# Nanobody substitutions at the surface of PglB

The target is PglB from Lachnospiraceae, possibly a single domain of the protein: MERLLILGAGQYGTVAKETAEAMGIFDEINFLDDSSENAVGKIEDIEKLDYSAAFVAIGNPDVRERLSVLIGDRKLATLIHPKALVMPSAVIGAGSIVEAGAIVCSNVTIGRATIVMSNAVVGHDAKVGNYCQLKYSSSIGERTKIPDKTKVECNVVWSE

The starting nanobody, numbered sequentially along its chain: QVQLQESGGGLVQAGGSLRLSCAASGRTSGLHSTAWFRQTPGKEREFVAAIFSGGDITLYADSVKGRLTISRGNAKNTVSLQMNVLKPDDTAVYYCAASVLGPYDLESYWGQGTQVTVSS

Predicted structure:
């Protein structure tokens, strides 16, 4: 049985849940959240729960880092929508999400717990750091390096 | 585990055609993408074409657009690369690669490669 816990039941939690549902590989998907009635428990309760994988659906990169470290790479889910285009030569770090319509080109490295939103494009051989957020329709130039905890705004082209 | 086996390589004269095939076997549920890469001695491996299981979307390198076509093969879990109007510059070892979705990661697999040689 594959049980996914999504930390954060806000708007991004819904996006993460929909992505995980589309992947079709989880038997149960539940939220943890400190204030939402849609959650099965608080984020701090994760140690008391049985689960196979966890995903941190929280935008703030420092919070996402702290929770990702708590969970550990072996249990961080990597969520890749079936309608995303991820090349076989790309490497996607633990805890990251690649939303529907995003494109991750050849030889790209995406760091830990990084969010790649719909219609974002990461050009070939780019290296995107940990805990980044590439927002809707953003573009990362080929061979470009993006530092950890960088937010690339919607429709922004970032190249070296 | 997933194993990829390329076939269809060989020697052909310039202007000719070849059809490469990539067969995936083993634990193939969750196949996300299959792509062809090529490599000449002394150069880095370069992307050629990809096909994605979500809607059969295809992508091509600019250098091969209009001459090479990636498609699903007739046999289960096969992908073909039709190569037309071949040039000496297309000479390379062609590798099949695939990515497979799992609950924890996206796993990448590579074939052994098949030689394509285009003579003048």
């Amino acid at each position: 049985m594959e049980r996914l816990l999504i930390l954060g039941a806000g708007q991004y939690g819904t996006v993460a849940k929909e992505t995980a549902e589309a992947m079709g590989i989880f038997d149960e998907i539940n939220f943890l959240d400190d204030s939402s009635e849609n959650a099965v428990g608080k984020i701090e309760d994760i140690e008391k729960l049985d689960y196979s994988a966890a995903f941190v659906a929280i935008g703030n990169p420092d919070v996402r880092e702290r929770l990702s470290v708590l969970i550990g790479d072996r249990k961080l889910a990597t969520l890749i929508h079936p309608k995303a285009l991820v090349m076989p030569s790309a490497v996607i770090g633990a805890g990251s999400i690649v939303e529907a319509g995003a494109i991750v080109c050849s030889n790209v490295t995406i760091g830990r717990a990084t969010i790649v939103m719909s219609n974002a494009v990461v050009g070939h051989d780019a290296k995107v750091g940990n805990y980044c957020q590439l927002k809707y329709s953003s573009s990362i130039g080929e061979r470009t390096k993006i530092p950890d905890k960088t937010k690339v705004e919607c429709n922004v082209v970032w190249s070296e | 585990q997933v194993q990829l086996q390329e076939s269809g390589g060989g020697l052909v004269q310039a202007g000719g055609s070849l059809r490469l095939s990539c067969a995936a076997s083993g634990r193939t549920s969750g196949l996300h993408s299959t792509a062809w890469f090529r490599q000449t001695p002394g150069k880095e491996r370069e992307f050629v074409a990809a096909i994605f299981s979500g809607g059969d979307i295809t992508l091509y390198a600019d250098s091969v657009k209009g001459r090479l076509t990636i498609s699903r093969g007739n046999a289960k879990n096969t992908v073909s690369l039709q190569m037309n109007v071949l040039k000496p510059d297309d000479t390379a070892v062609y590798y099949c690669a695939a990515s497979v979705l799992g609950p924890y990661d996206l796993e990448s697999y590579w074939g052994q490669g098949t030689q394509v040689t285009v003579s003048s």

All structures and effects described here come from computational prediction, and real binding may differ.

## CDR1 and CDR3 along target I80 to P88

Binder H32, in CDR1, rests against target P82 and V86 and hydrogen-bonds to the backbone of A84 and V86. What does H32F do?

Prediction: The design underperforms in silico, with no reliable binding mode. Phenylalanine cannot make histidine's side-chain hydrogen bonds, which may contribute.

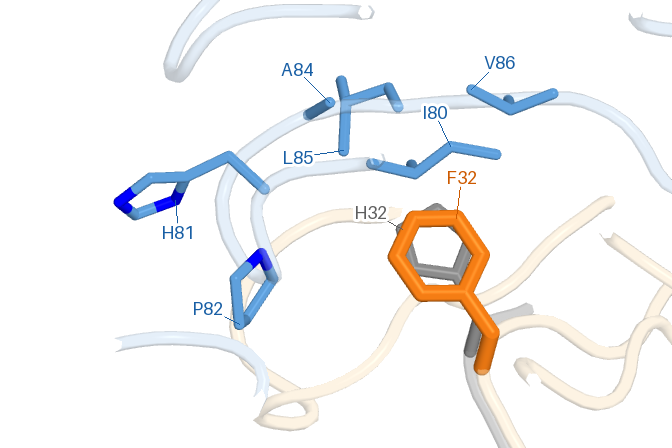
H32F near target P82, A84 and V86, with the old side chain gray, the new one orange and target residues blue. These views use one predicted model apiece and draw its polar contacts as dashes; the text goes by what most predictions agree on, which may be fewer bonds.

In CDR3, L106 lies against target I80 and V86. How does L106I fare?

Prediction: The substitution is neutral. Isoleucine keeps these contacts and also reaches target I92, so this hydrophobic patch seems to accept either isomer.

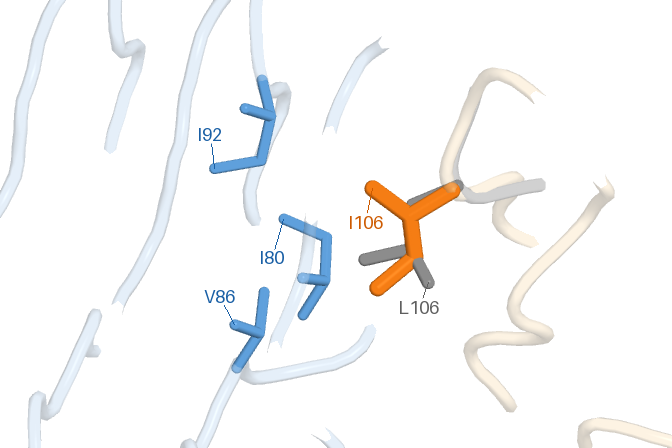
L106I with target I80, V86 and I92.

Binder S33 hydrogen-bonds to the backbone of target V86 and touches P88. What follows from S33R?

Prediction: The modelled interface deteriorates sharply, and the nanobody cannot be placed with confidence. Arginine is probably too long for a site so near the target backbone.

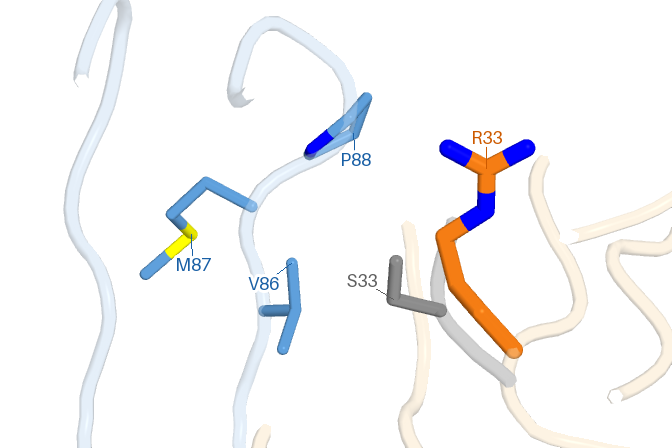
S33R beside target V86, M87 and P88.

S108, in CDR3, hydrogen-bonds to the backbone of target P88. Does S108A matter?

Prediction: The design performs about as well as the parent. Alanine only grazes P88, suggesting that the hydrogen bond is dispensable.

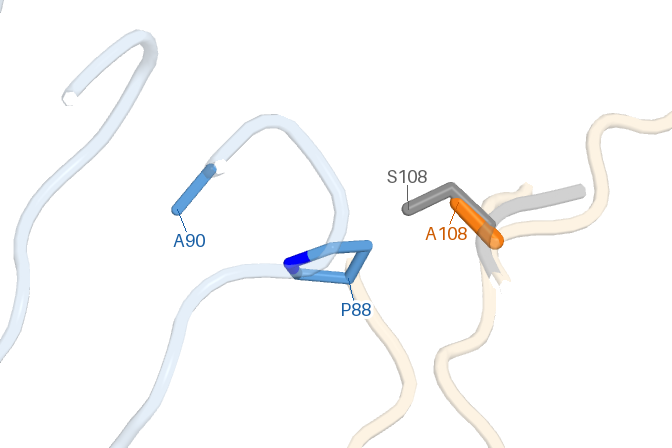
S108A near target P88 and A90.

## CDR2 beside target K83

Binder G55 makes only faint contact with target K83. What is the effect of G55D?

Prediction: It is neutral, although aspartate forms a salt bridge with K83 and binder Y104 gains a backbone-to-backbone hydrogen bond with target T78. The charge pair may do little more than repay the cost of shedding water.

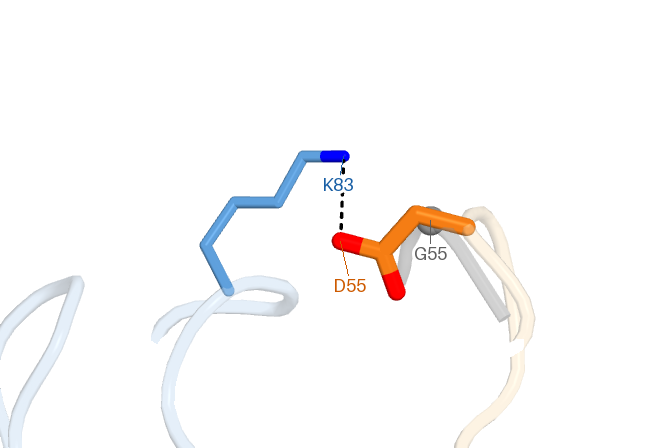
G55D with target K83.

Its neighbor G54 brushes target P82 and K83. What about G54A?

Prediction: This design outperforms in silico and becomes the parent. The new methyl group sits against K83 and may also steady the loop. The backbone bond between binder Y104 and target T78 appears again, but since it accompanied the neutral G55D, it is unlikely to explain the gain.

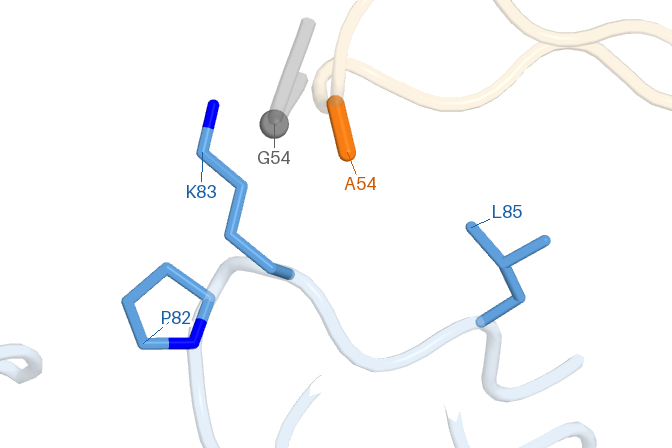
G54A near target P82, K83 and L85.

## Around target L85 to P88

Binder I57 contacts target L85, A97 contacts P88, and L106 contacts I80 and V86. What happens when I57M, A97S and L106F are combined?

Prediction: The combination is strongly deleterious, leaving no dependable model of the complex. Reshaping several nonpolar contacts at once may spoil the fit, but no single substitution can be blamed.

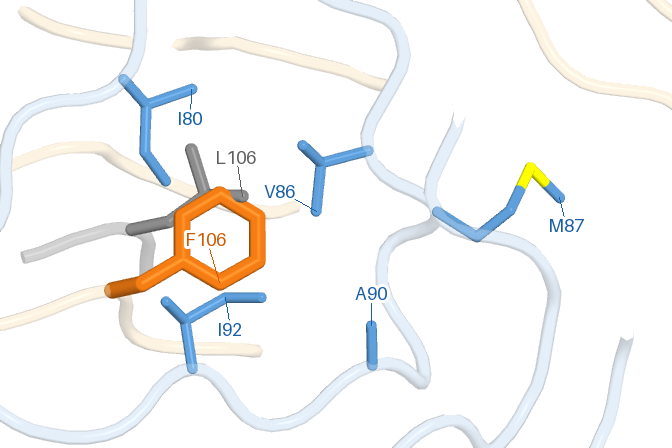
L106F among target I80, V86, M87, A90 and I92.

S33 still touches target P88 and bonds to the V86 backbone. How does S33M compare with the parent?

Prediction: It underperforms, and its placement on the target is uncertain. Methionine is uncharged, so this result and S33R together point to limited room more than to charge alone.

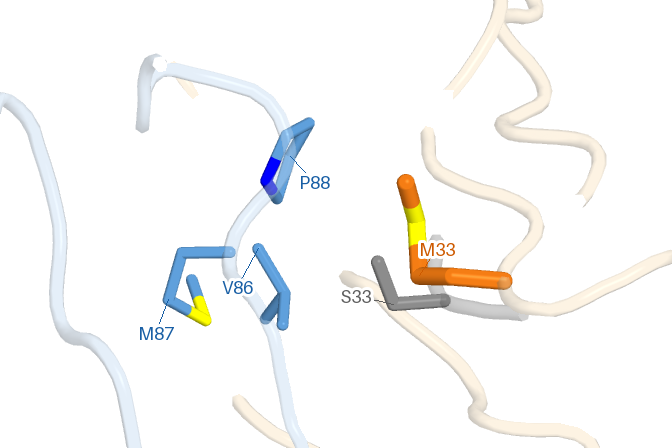
S33M beside target V86, M87 and P88.

S108 retains its hydrogen bond to the backbone of target P88. What does S108E bring?

Prediction: A large deterioration follows, with no trustworthy binding mode. Since alanine is tolerated, the likely problem is a negative charge near the proline ring and backbone carbonyls.

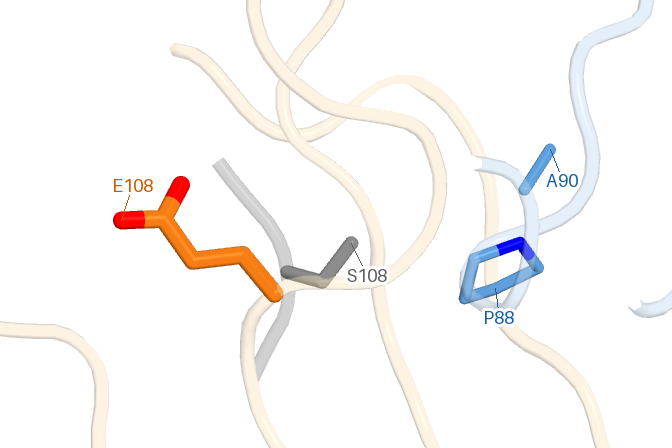
S108E laid onto the parent's pose, with target P88 and A90.

Binder A35 meets target P88, F52 covers L85, V86 and M87, and G102 skims M23 and I25. How do A35M, F52I and G102R fare together?

Prediction: The design falls far below the parent in silico and cannot be confidently positioned. Crowding at position 35, loss of the aromatic ring at 52 and a bulky charge at 102 are all plausible causes that this design cannot separate.

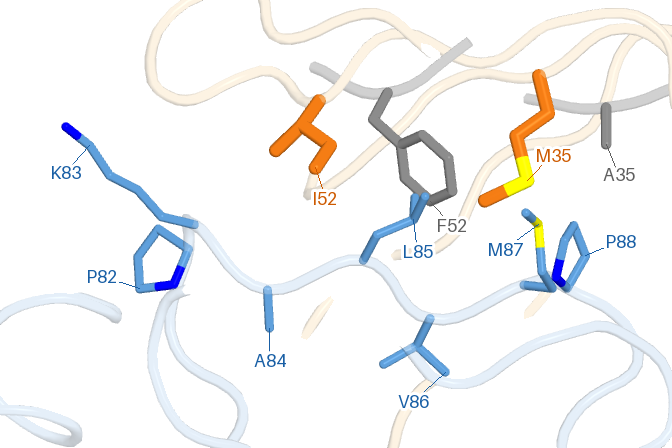
F52I and A35M along target P82 to P88.

## CDR1 and CDR3 near target I80

In CDR3, L101 leans on target I80 and P82. What results from L101T?

Prediction: The substitution is beneficial and is carried forward. Threonine keeps the I80 contact and gives up P82, while binder H32 now packs against target A84. A shorter side chain may let the neighboring loops settle more comfortably.

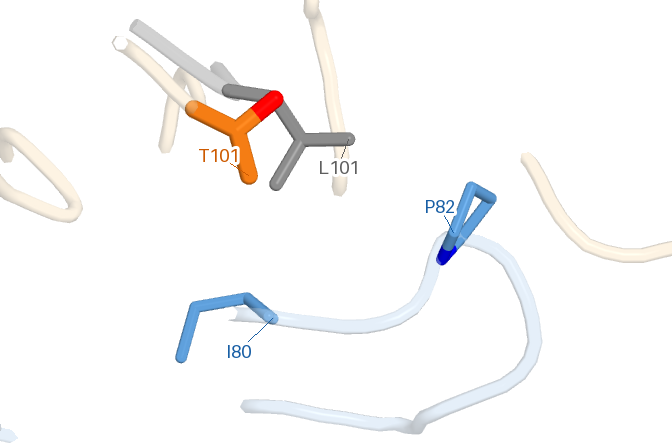
L101T with target I80 and P82.

H32 now both packs against target A84 and V86 and hydrogen-bonds to their backbone. What does H32Y do here?

Prediction: It is strongly deleterious, and no convincing complex emerges. As with phenylalanine, the larger ring may fit poorly among the binder side chains that surround it in this parent.

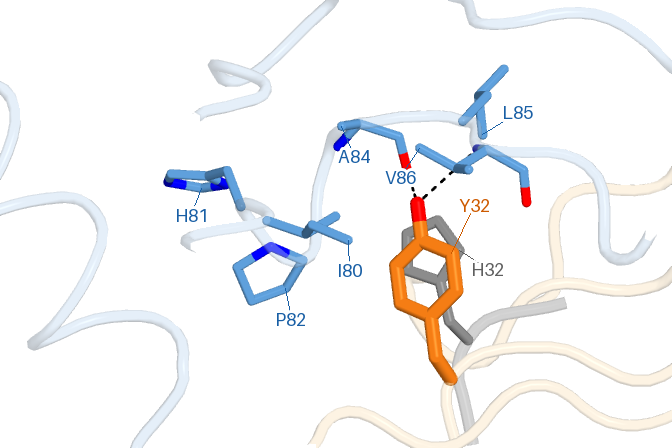
H32Y near target I80, P82, A84 and V86.

Binder D105 scarcely reaches target T78. What is the consequence of D105G?

Prediction: The modelled interface improves, making this the new parent. Glycine only grazes T78 and I80. Binder H32 stops packing against target A84, and Y104 loses its packing against S52 and its backbone bond to T78. The contacts do not explain the gain, though removing a charge or freeing the loop might.

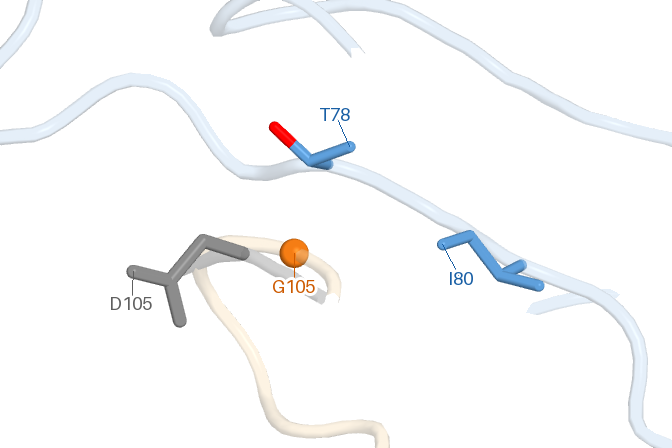
D105G near target T78 and I80.

## From target P88 across to S52

Binder H32 touches target V86 and bonds to the A84 and V86 backbone, S99 touches P88, and S108 bonds to the P88 backbone. How do H32Y, S99Q and S108I perform as a set?

Prediction: The design outperforms the parent and replaces it. Y32 keeps the backbone hydrogen bonds and lies against target I80, P82 and V86. Q99 bonds to the V86 backbone, and both Q99 and I108 pack against P88. Binder S33 loses its V86 and P88 contacts and A35 leaves P88, while F37 gains P88 and T101 reaches target M23 and I25.

Glutamine apparently takes over the hydrogen-bonding role of S33. H32Y alone was strongly deleterious in an earlier parent, so tyrosine seems to depend on its surroundings, and no one substitution can claim the improvement.

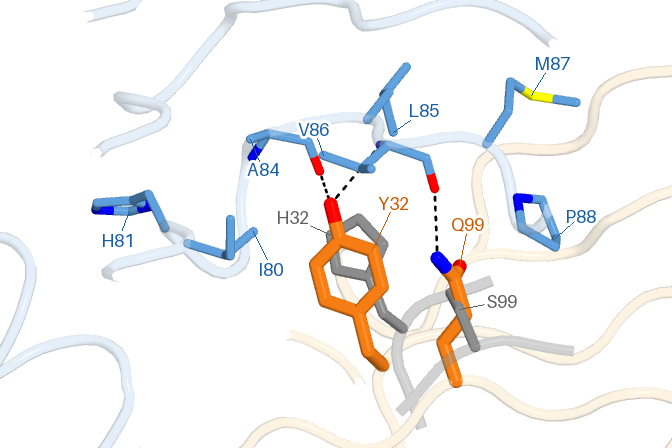
H32Y and S99Q with target I80, A84, V86 and P88.

Q99 bonds to the backbone of target V86 and rests on P88. What does Q99V change?

Prediction: The modelled interface deteriorates. Valine hardly reaches P88 and has no side-chain hydrogen bond to offer. Binder T101 loses target I25, I108 loses P88, and a backbone bond to T78 passes from G105 to Y104. Glutamine's length and amide probably help hold CDR3 in place, and Q99 stays.

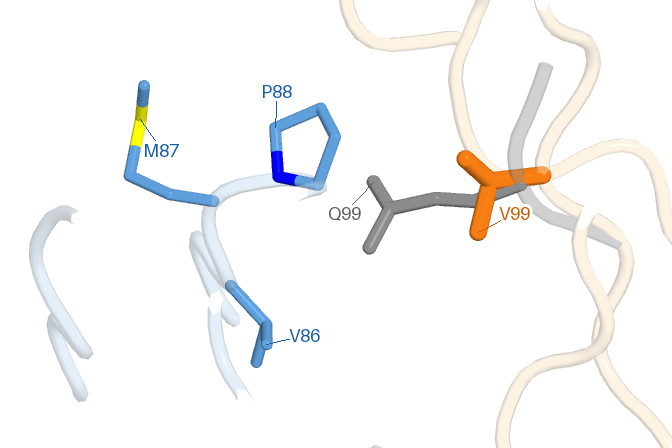
Q99V beside target V86, M87 and P88.

Binder Y104 hydrogen-bonds to the backbone of target S52 and lies against A53 and K75. What comes of Y104F?

Prediction: The substitution is neutral, so the parent keeps tyrosine. Phenylalanine loses the hydrogen bond, retains A53 and K75 and adds target L76, suggesting that the hydroxyl is not essential.

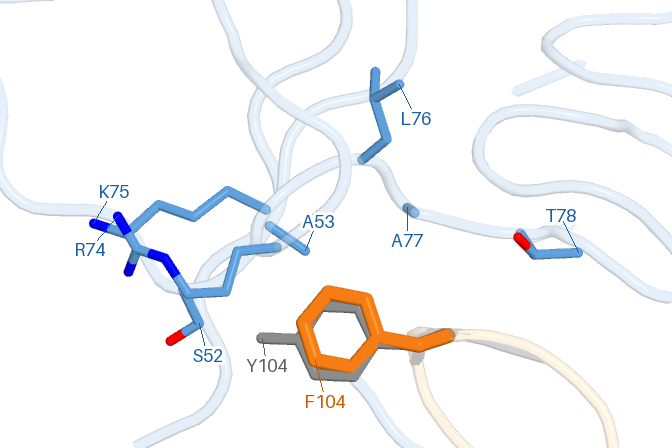
Y104F among target S52, A53, K75 and L76.

## What the PglB surface favors

The best design carries H32Y, G54A, S99Q, L101T, D105G and S108I. It far outperforms the starting nanobody in silico, and its interface is predicted with confidence.

Its sequence: QVQLQESGGGLVQAGGSLRLSCAASGRTSGLYSTAWFRQTPGKEREFVAAIFSAGDITLYADSVKGRLTISRGNAKNTVSLQMNVLKPDDTAVYYCAAQVTGPYGLEIYWGQGTQVTVSS

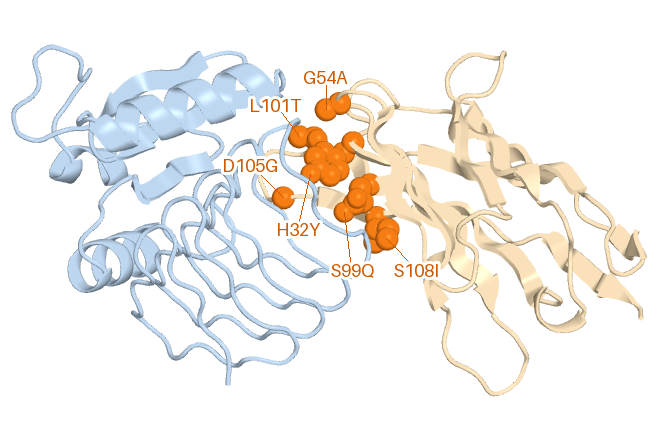
The final complex, with the target pale blue, the binder pale orange and side chains that differ from the start shown as orange spheres.

The predictions favor a binder that covers the largely nonpolar target loop from I80 to P88 while hydrogen-bonding to its backbone. Binder Y32 and Q99 supply those bonds at target A84 and V86, with tyrosine favored only in the company of Q99 and I108. Hydrophobic side chains provide the cover: binder F52 and I57 on target L85, F47 and L59 on M87, F37 and I108 on P88, and an aliphatic residue at 106 on I80 and V86.

Elsewhere, the predictions favor alanine at binder position 54, threonine at 101 and glycine at 105. Binder P103 lies against target I25 and F26, and either tyrosine or phenylalanine at 104 suits target A53 and K75. They argue against long side chains at 33, glutamate at 108, valine at 99 and a larger ring at 32 introduced on its own, and they show no clear reward for a salt bridge to target K83.